The target is an HTH iclR-type domain-containing protein from Pseudomonadota: MLEFEPTISQRRRFGLFLLSAYRELRNVYPGGFESFLVATCAAMGNRHTGKPVNVSSIAAMTGIPRPTVIRKLHLLEEIGLASRSETRHGTMVSMSAESWDHVRPHVARLLELETELHTVSEN

The starting minibinder is: SELRKKLEKLRKENYKVAKKVLEMPPSEERNKGLFDILAALFIMKAVDSNPDIDPEDLKEALENIEILIERLRKAAQ

Co-folded model of the target and the binder:
């Protein structure tokens, strides 16, 4: 049983890391994993310019339907983590600096998990 | 392999510097570092899942990890 097939073991541990990342990141913001994707996309900005993106661009970049993006943004706005403003380029989305404090503990947990999964794999 | 040994060294370095960044007070530098930590974790696990990776691709992945670690070190200064 302890004889390893390193390729299979590494793939299983990668899969466990991915599942754990989903479970962690779905808890960052209200509205689940889609809210995390919407917020990340907004924080990243335009891939060519780095500037803020509008709601339609977030929907296109994430593949999330525009009405769902709007609902997730509403949840984020209710707790003060996002804001929208109307411009000639559309409804622009901005994430607050505070939104990152919601991410930190999940990143910390994923860092520890990666180390734990890797240590078992190498031993 | 020598490249796999370098990956293990970088994994340990990433853990140390990522812990420092996670302990920083809120700041723009800390916030950018959070994404860099995630990026490094995913690159390392992707490499772990591909034991047959072309050595040139592995070398490129290691260079990207080094860049991320250096950014984390600067953020933690």

All structures and binding outcomes here are computational predictions, and none has been measured.

With lysine 32 changed to glutamate, the binder is predicted to hold the target about as firmly. Neither side chain makes a lasting target contact from this spot on helix 2, which may be why reversing the charge matters so little. The change is not kept.

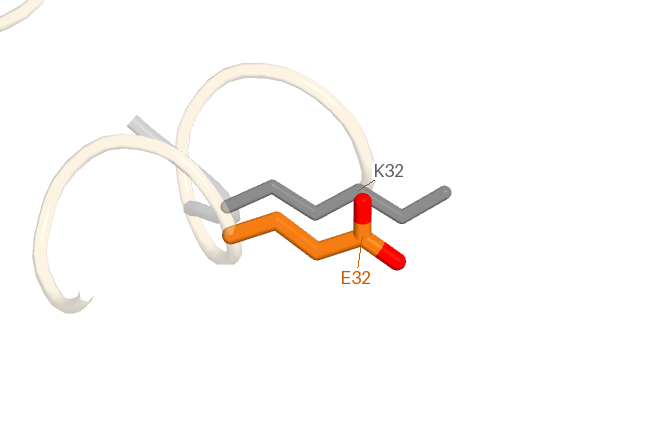
Lysine 32 to glutamate, with the old side chain gray and the new one orange; target residues, blue elsewhere, are too distant to appear. Here and below, any dashes link polar atoms that lie close in one sampled model; the description keeps to bonds found in a majority of the models.

Changing phenylalanine 35 to histidine is a probable wash for predicted binding. Both rings rest against the target's Thr40 and Trp100, so the more polar one seems to do the same job. Phenylalanine stays.

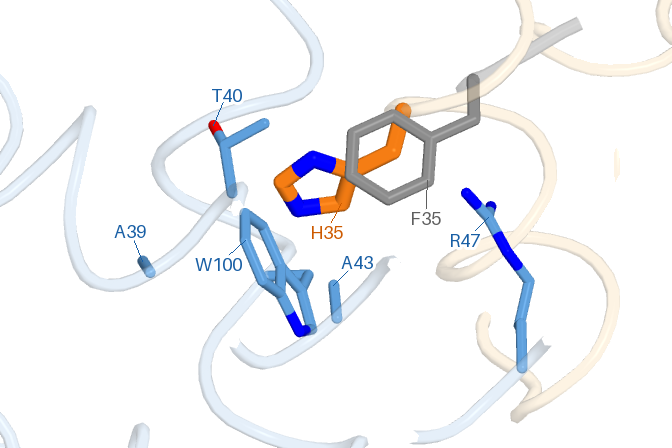
Phenylalanine 35 to histidine, with target Ala39, Thr40, Ala43, Arg47 and Trp100.

What alanine 46 to glycine does to modelled binding is essentially nothing. This helix 2 position only grazes the target's Phe14, with or without its methyl group, and the parent sequence stands.

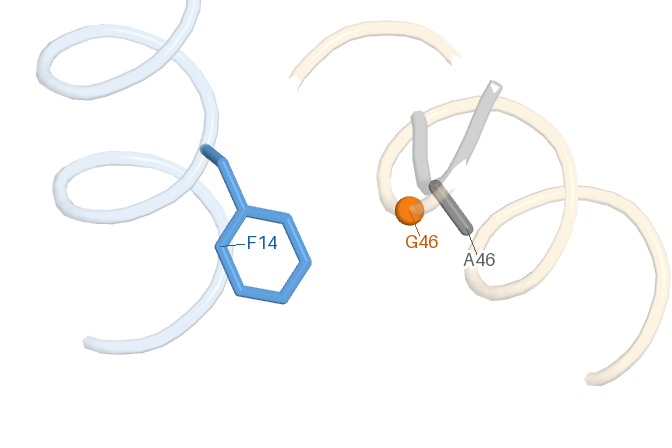
Alanine 46 to glycine, with target Phe14.

The variant combining lysine 32 to glutamate, phenylalanine 35 to methionine and lysine 45 to alanine gains predicted affinity. Glu32 now reaches the target's oppositely charged Arg47, and Met35 takes over the contacts with target Thr40 and Trp100. Ala45 still sits against target Phe14 and Phe17 but gives up the lysine's salt bridge to Glu114. Meanwhile, the hydrogen bond to target His118 passes from binder Glu8 to Asp48. This comparison cannot divide the credit among the three helix 2 changes, and all enter the parent sequence.

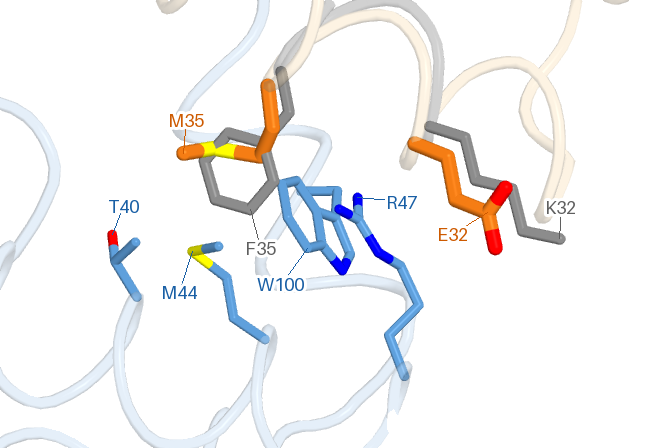
Phenylalanine 35 to methionine and lysine 32 to glutamate, with target Thr40, Met44, Arg47 and Trp100.

Between the parent sequence and the serine 49 to threonine variant, the prediction favors neither. Threonine, late in helix 2, touches target Gln10 and Arg11 as well as Phe14, while binder Asp48 loses its hydrogen bond to target His118. The effects may cancel, and serine stays.

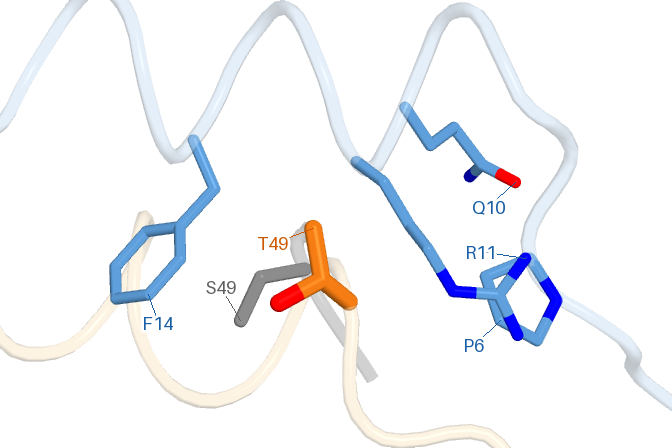
Serine 49 to threonine, with target Pro6, Gln10, Arg11 and Phe14.

For the variant returning methionine 35 to phenylalanine, the modelled interface binds worse, so methionine stays. This isolates position 35 and shows that methionine contributes in the current background. The ring keeps target Thr40 and Trp100 and even adds Met44, so the flexible chain's advantage may lie in fit more than reach.

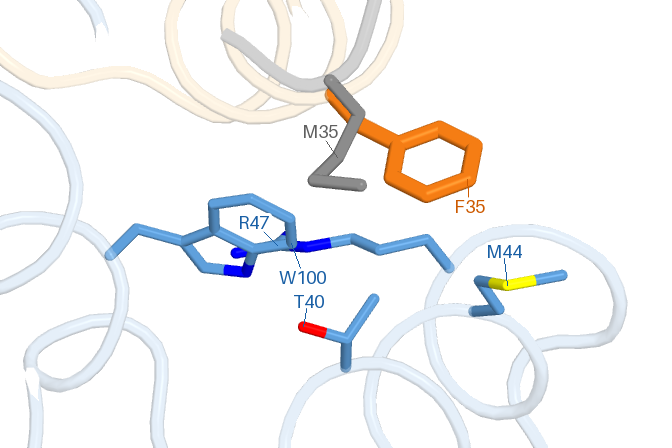
Methionine 35 to phenylalanine, with target Thr40, Met44, Arg47 and Trp100.

With methionine 24 changed to alanine, the binder is expected to hold the target more firmly. Neither residue engages the target from this loop between helices 1 and 2. Elsewhere, binder Glu8 regains its hydrogen bond to target His118, and binder Leu34 and Leu38 pick up target Val103 and Leu110, respectively. A smaller loop residue may let the helices settle differently. Ala24 is carried forward.

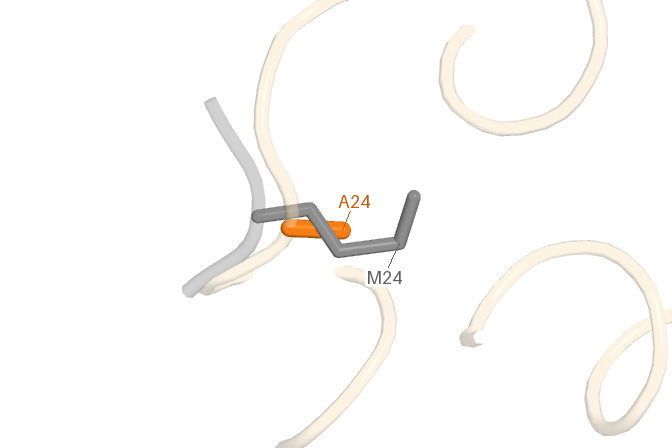
Methionine 24 to alanine, with no target residue near enough to show.

Methionine 44 to isoleucine in the binder is computed to be a probable wash. Either side chain only brushes target Glu114 from helix 2, so its shape seems to matter little. The parent sequence is unchanged.

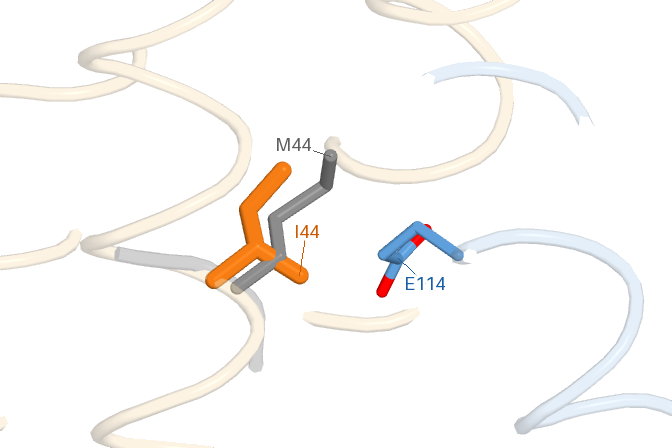
Binder methionine 44 to isoleucine, with target Glu114.

What tyrosine 15 to arginine does to predicted binding is reduce it. From helix 1, tyrosine lies against target Leu111 and Glu112 and hydrogen-bonds to the latter. Arginine turns instead to target Glu114 for a salt bridge and Thr115 for a hydrogen bond, while binder Lys19 also loses its hold on Leu111 and Glu112. The new polar contacts apparently cannot replace that arrangement, and tyrosine stays.

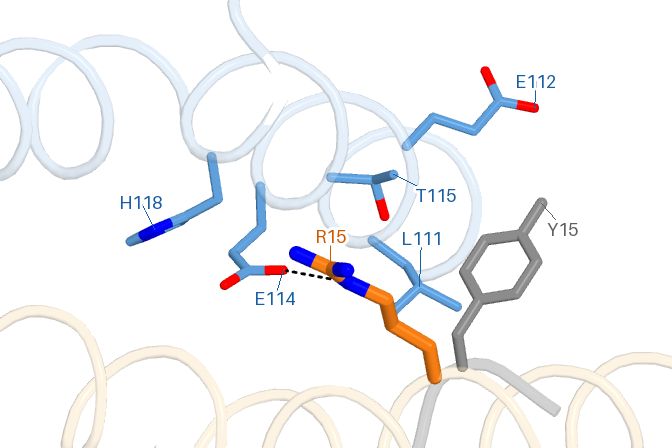
Tyrosine 15 to arginine, with target Leu111, Glu112, Glu114, Thr115 and His118.

The variant with glutamate 28 to tyrosine, methionine 35 to leucine and serine 49 to glutamine loses predicted affinity and is dropped. Tyr28 still meets target Arg47, but without a complementary charge. Leu35 keeps target Met44 and Trp100 and adds Thr40, while Gln49 retains target Phe14 but loses Arg11. Any of these helix 2 changes could be responsible.

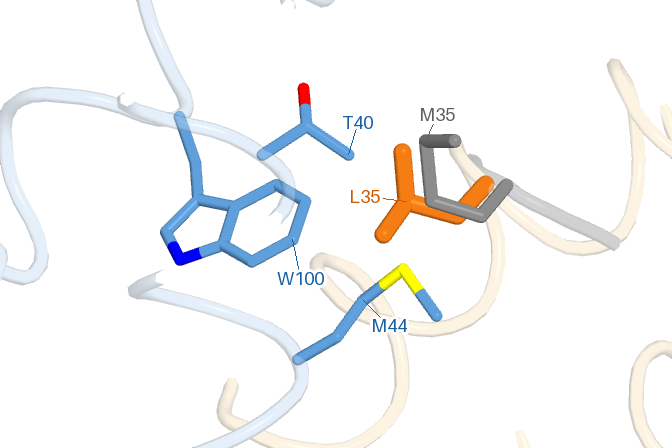
Methionine 35 to leucine, with target Thr40, Met44 and Trp100.

Of the parent sequence and the glutamate 8 to alanine variant, the better predicted binder is the parent. Glu8, on helix 1, touches and hydrogen-bonds to target His118, which alanine does not reach. Binder Phe42 and Ala46 also lose target Phe14. These losses seem to outweigh any relief from removing a negative charge near target Glu122, so Glu8 remains.

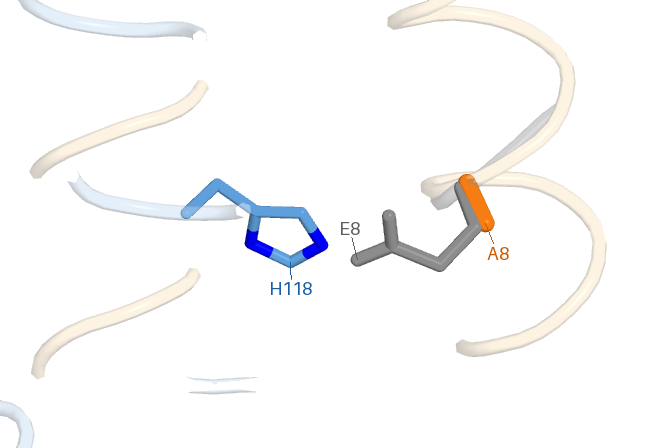
Glutamate 8 to alanine, with target His118.

For the variant with glutamate 28 to phenylalanine, leucine 38 to isoleucine and alanine 45 to leucine, the computed interface binds worse. Phe28 stays against target Arg47 without the charge, and Ile38 keeps target Val107 but loses Leu110. Leu45 extends beyond target Phe14 and Phe17 to the charged Arg13 and Glu114, which may suit it poorly. The cost cannot be pinned on one change, and none is kept.

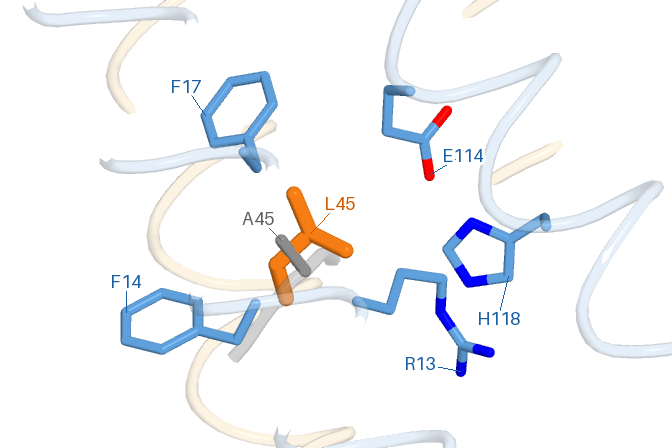
Alanine 45 to leucine, with target Arg13, Phe14, Phe17, Glu114 and His118.

With lysine 5 changed to glutamate, the binder is predicted to hold the target less firmly, so lysine stays. Neither residue has a persistent target contact from helix 1. Binder Phe42 and Pro51 lose target Phe14 and Arg11, respectively, but the contacts offer no direct explanation.

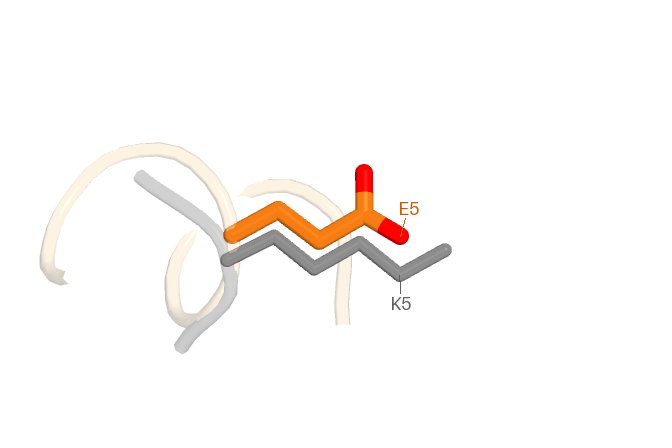
Lysine 5 to glutamate, with no target residue near enough to show.

Tyrosine 15 to valine is a probable impairment of modelled binding and is set aside. The short side chain only skims target Leu111 and Thr115 and cannot hydrogen-bond to Glu112. As with arginine here, binder Lys19 loses its packing and salt bridge, which suggests that tyrosine also supports its neighbor.

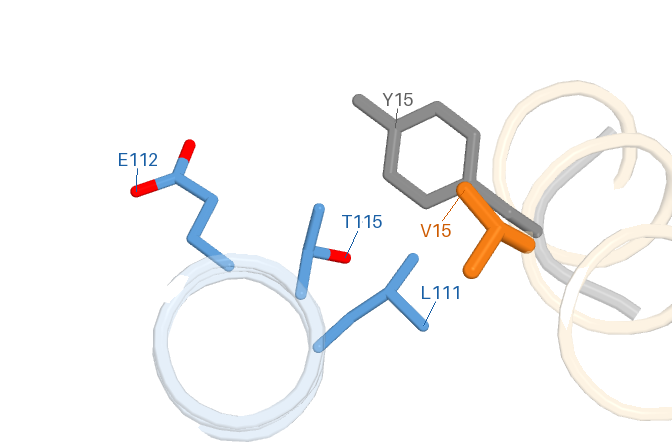
Tyrosine 15 to valine, with target Leu111, Glu112 and Thr115.

What proline 51 to leucine does to predicted binding is improve it. Both residues lie against target Gln10 and Arg11 from the loop after helix 2. Binder Asp48 gains a hydrogen bond to target Gln10 and contact with His118, and the binder's own Arg11 now leans on target Glu114. Some contacts go, including binder Glu8's hydrogen bond to His118. Releasing proline's backbone constraint may help the helix end sit better. Leu51 joins the parent sequence.

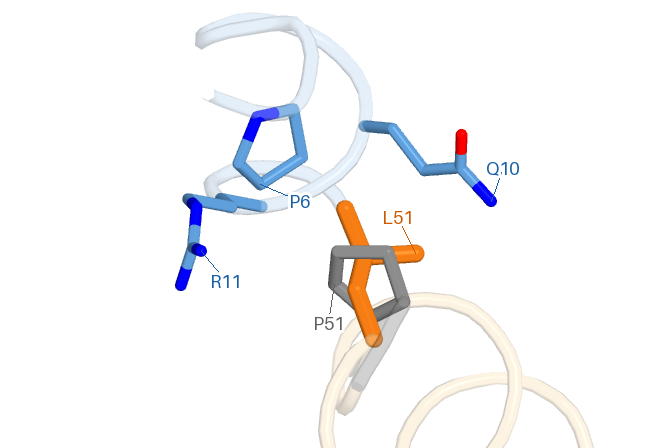
Proline 51 to leucine, with target Pro6, Gln10 and Arg11.

The leucine 41 to glutamate variant loses a great deal of predicted affinity. Leucine, midway along helix 2, nestles among target Phe17, Leu110, Leu111 and Glu114. Glutamate loses Leu110 and brings its negative charge close to Glu114. Burying a carboxylate in a greasy site beside another acid is the likely cost, and leucine stays.

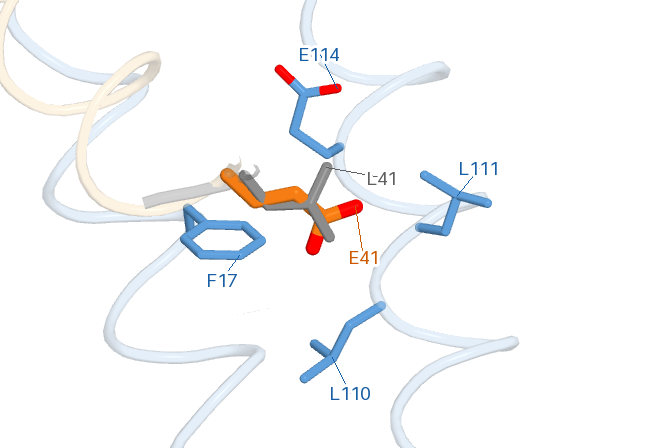
Leucine 41 to glutamate, with target Phe17, Leu110, Leu111 and Glu114.

Between the parent sequence and the variant with glutamate 8 to glutamine, leucine 22 to phenylalanine and leucine 34 to methionine, the prediction favors the parent by far. Position 8 has no stable target contact in either. On helix 1, Phe22 keeps the backbone hydrogen bond to target Arg104 and the contacts with Val107 and Ala108, and adds Leu111. On helix 2, Met34 keeps target Trp100 and Arg104 but trades Val103 for Val107. Crowding around Val107 is possible, though the contacts do not explain so large a drop or single out a change. All three are discarded.

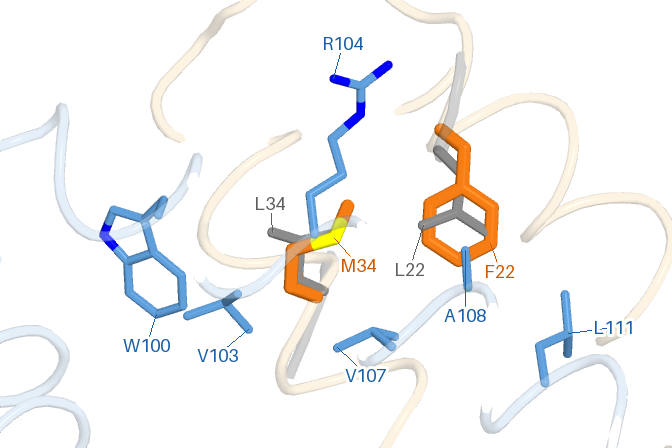
Leucine 22 to phenylalanine and leucine 34 to methionine, with target Trp100, Val103, Arg104, Val107, Ala108 and Leu111.

For the alanine 45 to asparagine variant, the modelled interface binds worse. Asparagine keeps target Phe14 and Phe17 and adds hydrogen bonds to Glu114 and His118, while binder Ser49 loses its bond to the backbone of target Gln10. The new bonds may not repay the cost of fitting a larger, polar group against aromatic rings. Alanine stays.

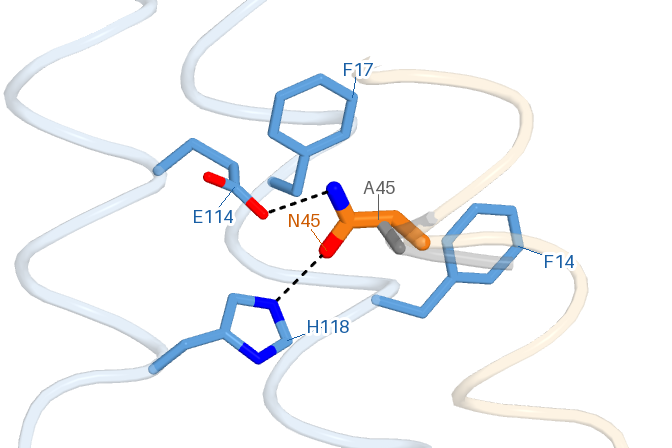
Alanine 45 to asparagine, with target Phe14, Phe17, Glu114 and His118.

The best design overall carries methionine 24 to alanine, lysine 32 to glutamate, phenylalanine 35 to methionine, lysine 45 to alanine and proline 51 to leucine. It is predicted to bind far better than the start, with a confidently modelled interface.

Its sequence is: SELRKKLEKLRKENYKVAKKVLEAPPSEERNEGLMDILAALFIMAAVDSNLDIDPEDLKEALENIEILIERLRKAAQ

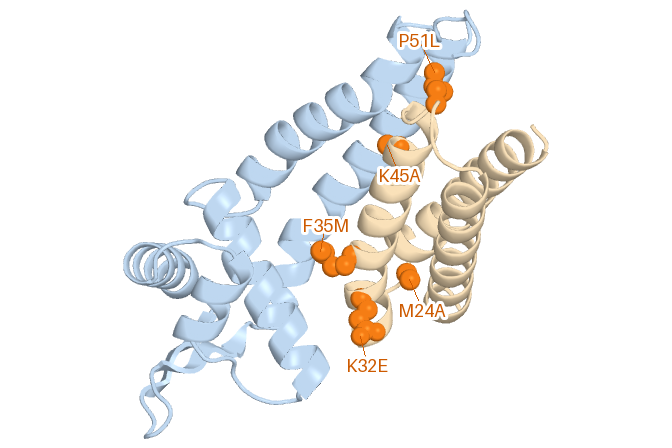
The final complex, with the target pale blue, the binder pale orange and side chains that differ from the start as orange spheres.

For this target, the predictions favor a hydrophobic core. Binder Leu41 sits among target Phe17, Leu110 and Leu111, while binder Leu22, Leu34 and Leu38 cover the helix face from target Trp100 to Ala108. They prefer tyrosine at binder position 15, working with Lys19 over target Leu111 and Glu112, methionine over phenylalanine at 35 against target Trp100, and a small alanine at 45 against target Phe14 and Phe17. At the rim, binder Glu28 and Glu32 pair with target Arg47, though neither is shown to help alone. In the loops, Ala24 and Leu51 each help, perhaps indirectly.

The predictions argue most clearly against an acid at binder position 41 and the joint replacement of 8, 22 and 34. They also disfavor arginine or valine at 15, asparagine at 45, alanine at 8 and glutamate at 5. Extra hydrogen bonds or salt bridges are no guarantee of better predicted binding on this surface.